The target is the Activator of Hsp90 ATPase homologue 1/2-like C-terminal domain-containing protein.

Target sequence: MVVKTGTIRQRLLIASVTPKEVYSALIDPKKHSAFTGSRATCDPRRGGKFNAWDKYISGKNLELVKGKKIVQEWKTSEWPEDYPSSILELTFTRKKGGTELRMVHSKVPASQVAKYSEGWGTSYWEPLKEYFGRTVRIETKPKSPKNWEENFSCR

Starting minibinder sequence: SEEESKYIDELFDFLDKKMDQLFEEFKKELEKGIMDALKYIRLMANVRKMLKRVNEKAMTKEQKKEYKRLTKKLNKKMKEMQKLIKKKKKQ

In silico complex, binder last:
């Protein structure tokens, strides 16, 4: 079956962490589950299967270079069974101040490109940055509830 | 202190209402598709992060009871969200 597809390209800097730390957060299922808030599994070898978001996302590892690159077949449970998997490529590069993550998500069904582009930000990159940021104890001083709402905003 | 106790009570009331709001938004967005609803799972998990950051030694006995109630409510809501996603996957 031939399906019109597109490519999503994103990159971001994650402060104060190494490429190996970012790589590990995406591959280690305990870390992945912690930052997304949802269950993930991963057999961390070439050919190993993975899932995320309680099996909503699933696929197979095509290439794993520790601390440098992840390439996966990637699909969601919303895709018909006969749809070919997309290809997710993540690369991690040491930069001054942290790690640059580059993503190329190719062969994404064209109708899903906009939605998944936003979804990567809200469901992966924002949580991942939060996971690596310092956790601050809730202040005991009286504070406006407006500050609490910031924990429930998406961009 | 009295200020600390008032702050904790207000935070718990906020989180209690927020869980209900997030669950309703999750259900609304889930009708559109699973991807549309995923962010609400993460946002619901942020309730746990905020609950865990409250210093237990700063809580009264009544606040410790409320903390346990909110934690149980959160666990139930997250289980319900997972069940609804599984049901949607089969459709």
């Amino acid at each position: 079956m031939v399906v019109k597809t597109g490519t999503i390209r994103q990159r971001l800097l994650i402060a104060s962490v190494t490429p190996k730390e970012v790589y590990s957060a995406l591959i280690d299922p305990k870390k992945h589950s912690a930052f997304t808030g949802s269950r993930a599994t991963c057999d961390p070898r070439r050919g190993g299967k993975f899932n995320a978001w309680d099996k909503y996302i699933s696929g197979k590892n095509l290439e794993l270079v520790k601390g440098k690159k992840i390439v996966q077949e990637w699909k969601t449970s919303e895709w018909p069974e006969d749809y070919p998997s997309s290809i997710l490529e993540l690369t991690f590069t040491r930069k001054k101040g942290g790690t640059e993550l580059r993503m190329v998500h190719s062969k994404v069904p064209a109708s899903q490109v906009a939605k998944y582009s936003e979804g990567w930000g809200t469901s992966y990159w924002e949580p991942l940055k939060e996971y690596f940021g310092r956790t601050v104890r809730i202040e005991t001083k009286p504070k406006s509830p407006k500050n609490w709402e910031e924990n429930f905003s998406c961009r | 202190s009295e200020e600390e106790s008032k702050y904790i009570d207000e935070l718990f009331d906020f989180l209690d209402k927020k869980m209900d709001q997030l669950f309703e938004e999750f259900k609304k967005e889930l009708e559109k598709g699973i991807m549309d609803a995923l962010k609400y799972i993460r946002l619901m998990a942020n309730v746990r992060k905020m609950l865990k950051r409250v210093n237990e030694k700063a809580m009264t006995k009544e606040q410790k009871k409320e903390y346990k109630r909110l934690t149980k409510k959160l666990n139930k809501k997250m289980k319900e969200m997972q069940k609804l996603i599984k049901k949607k996957k089969k459709q």

All structures here are computer models, and every effect on binding is predicted by evaluating them, not measured.

## Mutant 1: E3R

With E3R, the modelled interface is essentially unchanged. The mutation reverses a charge near the start of the binder's first helix. Neither version can be placed reliably on the target, so there are no contacts to compare, and the starting design remains the baseline.

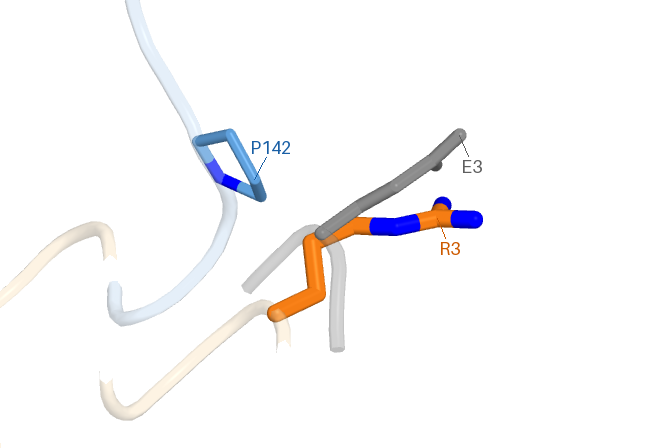
E3R near target Pro142, with the old side chain in gray, the new one in orange and target residues in blue. The close-ups each come from a single predicted structure, whose polar contacts are dashed; only those that persist from model to model count as bonds in the text.

## Mutant 2: E3Y/L11R

E3Y/L11R ranks about level with the baseline. In helix 1, an aromatic ring replaces an acid and a positive charge replaces a hydrophobic side chain. The binder still finds no definite position, and neither mutation is kept.

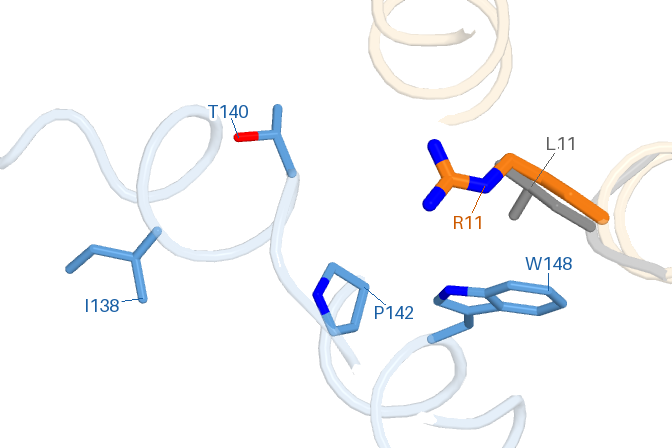
L11R with target Ile138, Thr140, Pro142 and Trp148.

## Mutant 3: E10R/I34L/D36F/L43H

The combination E10R/I34L/D36F/L43H comes out behind in the prediction and is discarded. It reverses a charge in helix 1, alters two residues in the following loop and makes helix 2 more polar. Without a dependable model of either complex, the loss cannot be traced to a particular mutation.

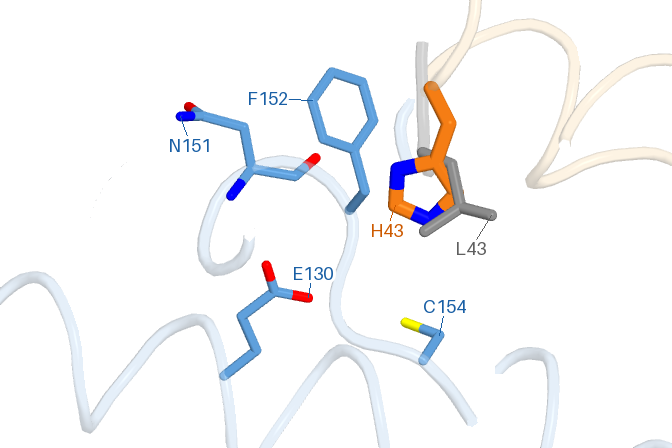
L43H with target Glu130, Asn151, Phe152 and Cys154.

## Mutant 4: K18L/D36W

K18L/D36W ranks worse than the baseline and is dropped. Charged residues in helix 1 and the loop give way to hydrophobic ones, yet the placement stays uncertain. Extra greasy surface does not by itself create a binding site.

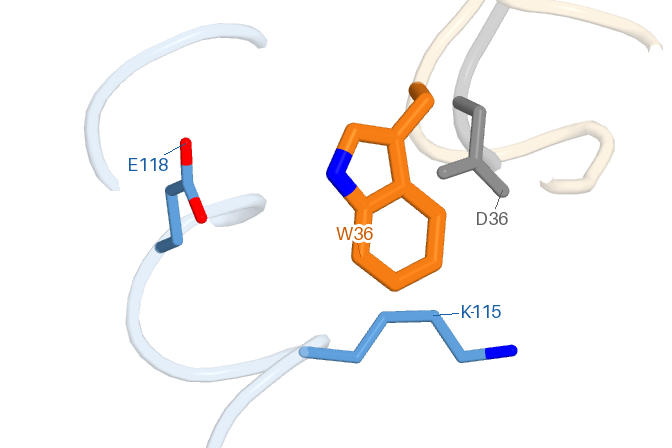
D36W with target Lys115 and Glu118.

## Mutant 5: Y7E

Y7E makes no appreciable difference to the prediction. An acid replaces an aromatic residue in helix 1, the binder's orientation remains unresolved, and the baseline stands.

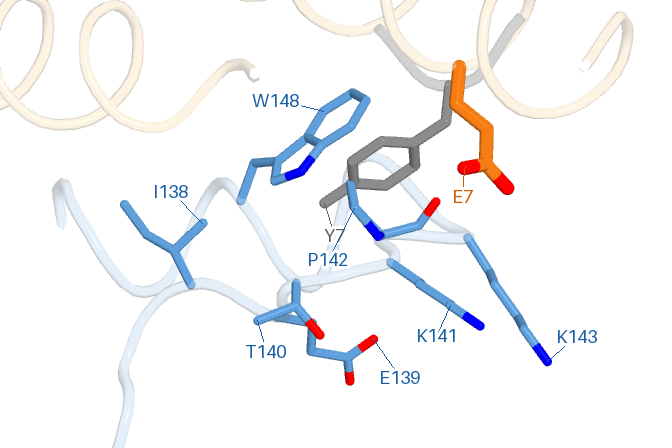
Y7E with target residues Ile138 through Lys143 and Trp148.

## Mutant 6: M35V/A45S

With M35V/A45S, the modelled interface improves greatly, and the binder takes up a well-defined position for the first time. Its Ser45, in helix 2, rests against Gly37 in a target loop and forms a hydrogen bond with the neighbouring Ser38. Val35, in the binder's loop, makes no consistent contact.

Serine plausibly suits this spot because it adds a hydroxyl while staying small enough to approach a glycine closely. The mutations arrive together, however, and Val35 could contribute by shaping the loop. Both enter the new baseline.

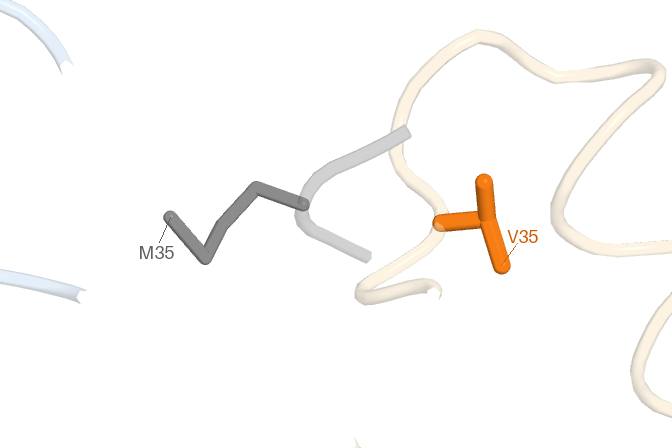
M35V, with the old binder superimposed on the new pose and no target residue near enough to be drawn.

## Mutant 7: R48D

R48D falls far behind in the prediction. In the baseline, Arg48 of binder helix 2 lies against target Gly37, donates a hydrogen bond to its backbone and forms a salt bridge with target Asp54, despite the nearby positive charge of target Arg39. With Asp48, the binder loses its defined position altogether.

The likely reason is that arginine's long side chain and guanidinium group can serve the backbone and the acid at once. Aspartate is short, cannot donate that hydrogen bond and would repel Asp54. Arg48 is retained.

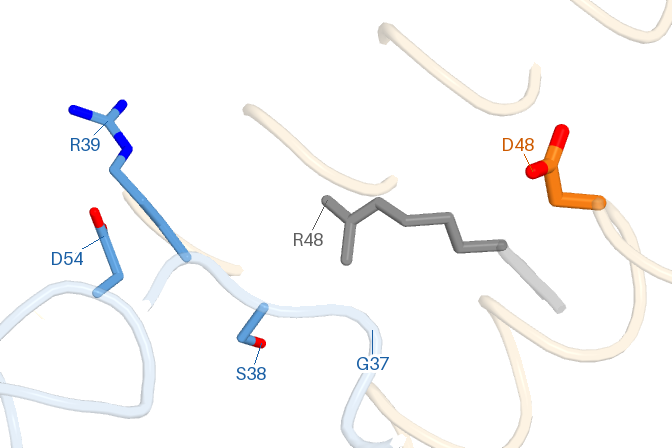
R48D with target Gly37, Ser38, Arg39 and Asp54.

## Mutant 8: L38W

L38W ranks far better than the baseline. Leu38, early in binder helix 2, reaches only target Tyr56. Trp38 extends into a largely aromatic pocket formed by the target's Trp53, Tyr56, Ile57, Trp74, Tyr116, Gly119, Trp120, Ser123 and Tyr124, and makes a hydrogen bond with Ser123. Nearby, binder Val35 gains a backbone hydrogen bond to target Lys115, binder Asp36 meets the same lysine, and binder Ala37 settles against Tyr56.

As the only mutation, L38W earns the credit. The broad indole ring probably fills space that leucine leaves empty, burying hydrophobic surface on both partners. Trp38 joins the baseline.

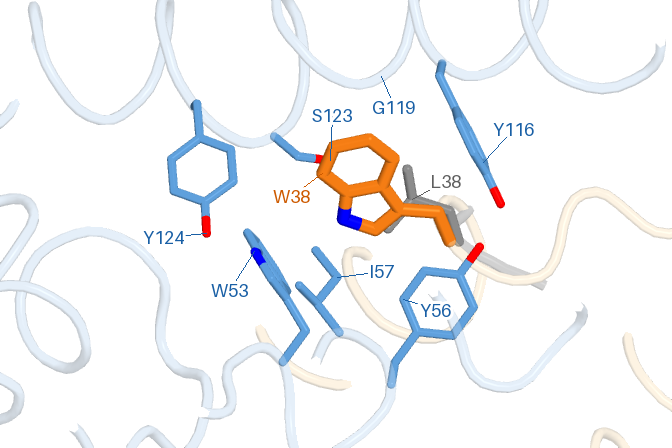
L38W with target Trp53, Tyr56, Ile57, Tyr116, Gly119, Ser123 and Tyr124.

## Mutant 9: A37S/N75D/M81I/K86E

A37S/N75D/M81I/K86E comes out ahead in the prediction. In binder helix 3, Asn75 forms a hydrogen bond with target Arg39, and Asp75 turns this into a salt bridge, although it also sits near the negative target Asp54. In helix 2, Ser37 keeps alanine's contact with target Tyr56 but not that with Glu78. Position 81 has no persistent contact as either residue. Glu86 gives up lysine's contact with target Ser77 and lies near another acid, target Glu81.

Other helix 3 contacts shift too. Binder Ile85 gains target Tyr56, and binder Lys89 forms a hydrogen bond with the backbone of Ser77, while binder Gln82 loses its bonds to the backbone of Trp53 and Asp54. The new salt bridge is a plausible source of the gain, but no mutation is tested alone. All four pass into the baseline.

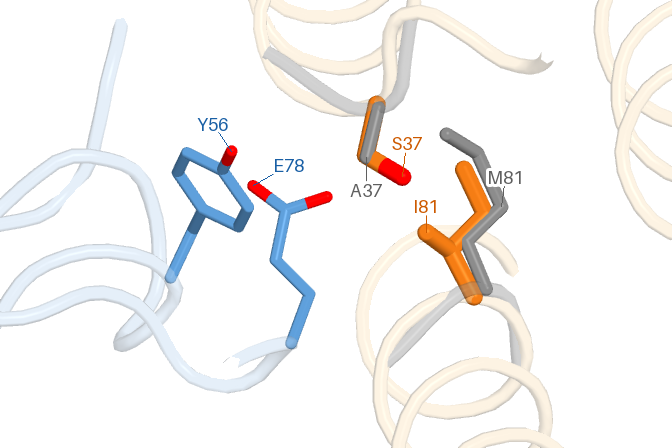
A37S and M81I with target Tyr56 and Glu78.

## Mutant 10: D36G/W38F/I41Q/S45K

Under D36G/W38F/I41Q/S45K, the modelled interface deteriorates sharply, and the binder can no longer be placed with any certainty. Each replaced residue touches the target in the baseline: Asp36 at Lys115, Trp38 in the aromatic pocket, Ile41 at Trp53 and Tyr56, and Ser45 at Gly37 and Ser38.

Glycine may loosen the loop, phenylalanine may underfill the pocket, glutamine puts a polar group against aromatic rings, and lysine may crowd a close approach. Their separate effects are unknown, and the whole set is rejected.

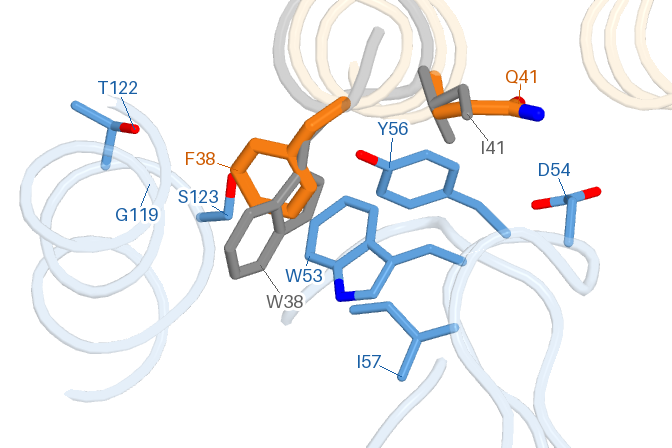
W38F and I41Q, superimposed on the earlier design's pose, with target Trp53, Asp54, Tyr56, Ile57, Gly119, Thr122 and Ser123.

## Mutant 11: R42E

R42E ranks far worse. Arg42, in binder helix 2, lies against target Trp53, Thr122 and Ser123 and forms a hydrogen bond with Ser123. Glu42 preserves all of this and adds a hydrogen bond to Thr122, while binder Ser45 gains one to the backbone of target Thr36.

The contacts therefore do not explain the loss. One possibility is that arginine's flat, positive end group interacts favorably with the Trp53 ring, as a carboxylate cannot. More hydrogen bonds need not mean a better design, and Arg42 stays.

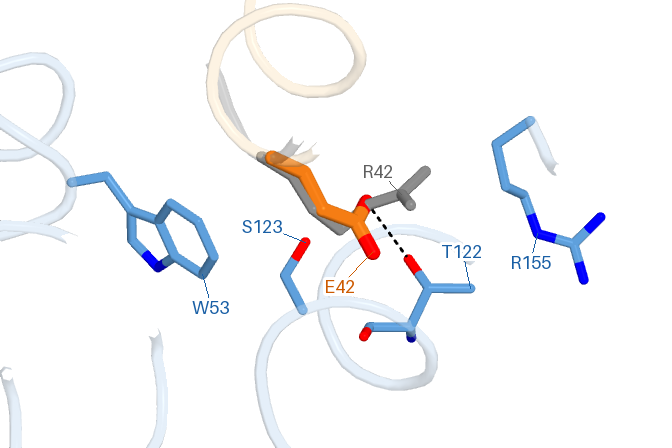
R42E with target Trp53, Thr122, Ser123 and Arg155.

## Mutant 12: R42K/R48E

R42K/R48E lands far behind the baseline in the prediction and is not kept. Lys42 touches the same target residues as arginine but loses the hydrogen bond to Ser123. Glu48 forms a salt bridge with target Arg39, giving up the links to Gly37 and Asp54. Binder Ser45 also loses contact with Gly37, binder Lys49 and Tyr7 lose hydrogen bonds to the Phe35 backbone and Trp148 respectively, and binder Asp36 comes near the similarly charged target Glu118.

Pairing with Arg39 seems a poor exchange for the hold of Arg48 on the target's loops, though Lys42 may share the blame.

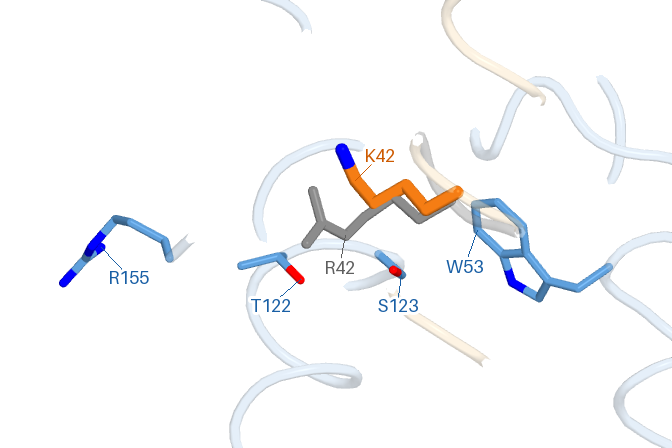
R42K with target Trp53, Thr122, Ser123 and Arg155.

## Mutant 13: R42K/R48Q

The modelled interface also deteriorates greatly with R42K/R48Q. Lys42 keeps target Trp53 and Ser123 as neighbours but loses Thr122 and the hydrogen bond. Gln48 only grazes target Gly37, with neither the backbone hydrogen bond nor the salt bridge to Asp54. Binder Ser45 trades its contact with Ser38 for a hydrogen bond to the Thr36 backbone, and binder Asp75 no longer lies near Asp54.

Glutamine is neutral, so this loss does not require an acid at position 48. Missing arginine interactions would account for all three replacements tried there, although only R48D separates that position from position 42. The baseline keeps both arginines.

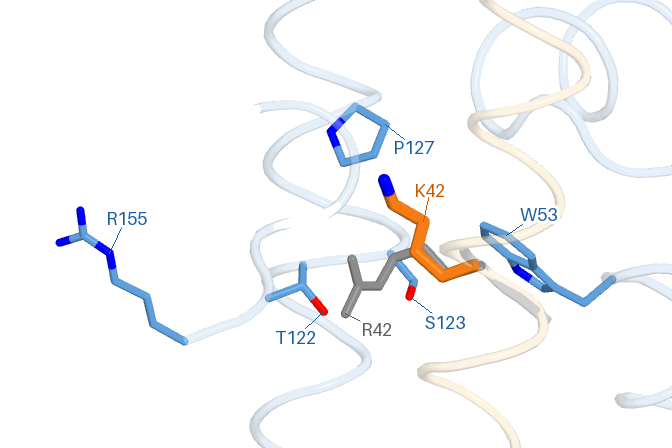
R42K with target Trp53, Thr122, Ser123, Pro127 and Arg155.

## Mutant 14: Y7E

Y7E, now made in a binder with a defined position, ranks about the same as the baseline. Tyr7 of helix 1 rests against target Pro142, Lys143 and Trp148 and forms a hydrogen bond with Trp148, whereas Glu7 merely brushes that tryptophan. Losing these contacts costs no evident ground, which suggests that they are peripheral. With nothing gained, Tyr7 remains.

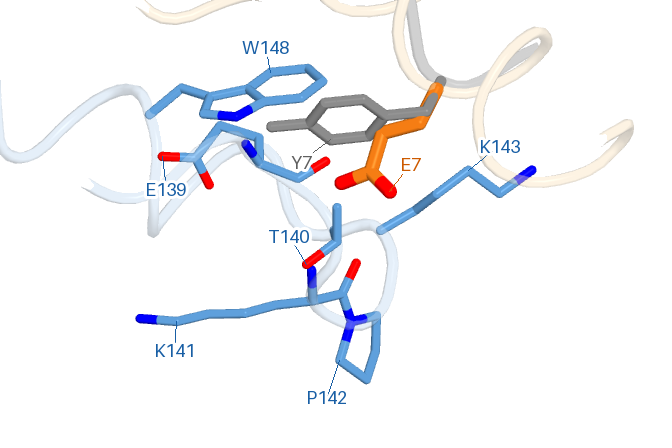
Y7E with target residues Glu139 through Lys143 and Trp148.

## Mutant 15: M50K

M50K leaves the prediction roughly where it was. Met50, in binder helix 2, touches target Trp148, Asn151 and Phe152. Lys50 keeps the first two, adds a hydrogen bond to Asn151 and forms a salt bridge with target Glu139. It loses Phe152, however, and binder Glu10 loses contact with Trp148. The polar gains may simply offset the lost packing, and the baseline is unchanged.

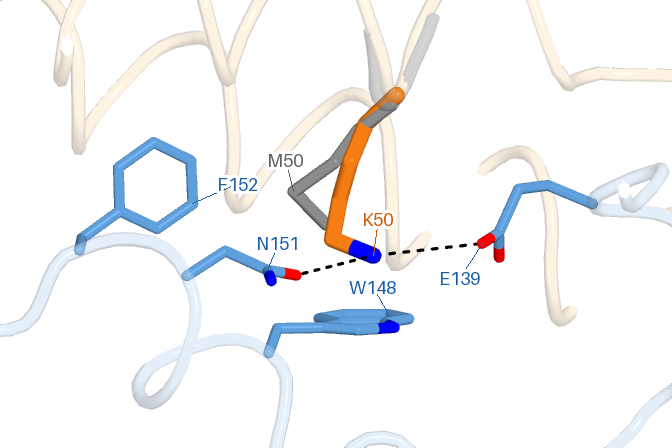
M50K with target Glu139, Trp148, Asn151 and Phe152.

## Mutant 16: Y7L/S45T

Y7L/S45T comes out behind in the prediction. Leu7 only skims target Pro142, Lys143 and Trp148 and cannot make tyrosine's hydrogen bond. Thr45 keeps serine's contacts with target Gly37 and Ser38 and also reaches Trp53. Binder Arg42 gains a hydrogen bond to Thr122 and binder Asp75 is no longer near Asp54, but binder Arg48 stops lying against Gly37.

Because position 7 tolerates glutamate, suspicion falls on threonine, whose extra methyl group may disturb a close fit. That remains an inference, since S45T is not tested alone. Neither mutation is adopted.

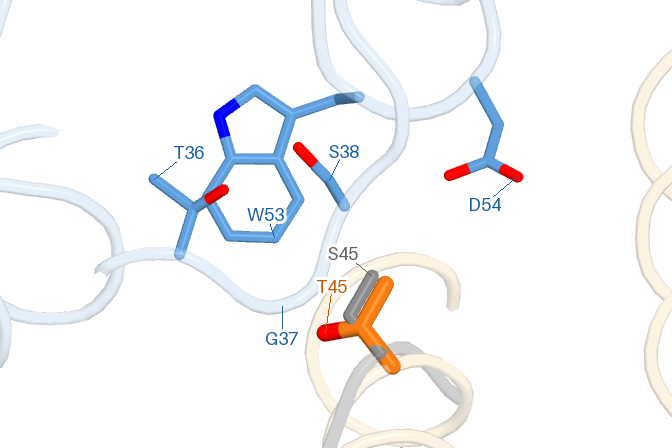
S45T with target Thr36, Gly37, Ser38, Trp53 and Asp54.

## The resulting design

The best design is mutant 9, which differs from the start by M35V/A37S/L38W/A45S/N75D/M81I/K86E. It ranks far better than the starting design, and its interface is predicted with confidence.

Final sequence: SEEESKYIDELFDFLDKKMDQLFEEFKKELEKGIVDSWKYIRLMSNVRKMLKRVNEKAMTKEQKKEYKRLTKKLDKKMKEIQKLIEKKKKQ

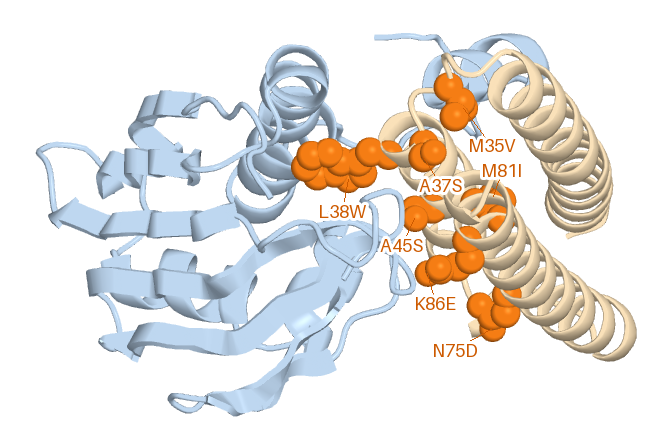
The whole final complex, with the target in pale blue, the binder in pale orange and side chains that differ from the start as orange spheres.

## What the target wants from a binder

The predictions favor an interface centred on binder helix 2. Position 38 calls for tryptophan to fill the target's aromatic pocket, with hydrophobic Ile41 alongside against Trp53 and Tyr56. Arginine is preferred at position 42, beside target Trp53 and Ser123, and at position 48, where it links the Gly37 backbone to Asp54. Between them, position 45 appears to suit a small polar side chain such as serine, though that evidence comes only from combined mutations.

The models show supporting contacts on either side. Binder Phe14, Leu15, Leu22, Leu43 and Val47 form a hydrophobic cradle for target Phe152, and binder Lys18 pairs with target Glu149. In helix 3, an acid at position 75 complements target Arg39, while Gln82 and Ile85 lie against Tyr56. These residues are not individually tested. Positions 7 and 50 look more forgiving, accepting glutamate and lysine respectively.

The predictions argue against acids at positions 42 and 48, against replacing both arginines even with similar residues, and, less firmly, against a smaller side chain at 38 or a bulkier one at 45. A new hydrogen bond or salt bridge is not expected to make up for disturbing these central positions.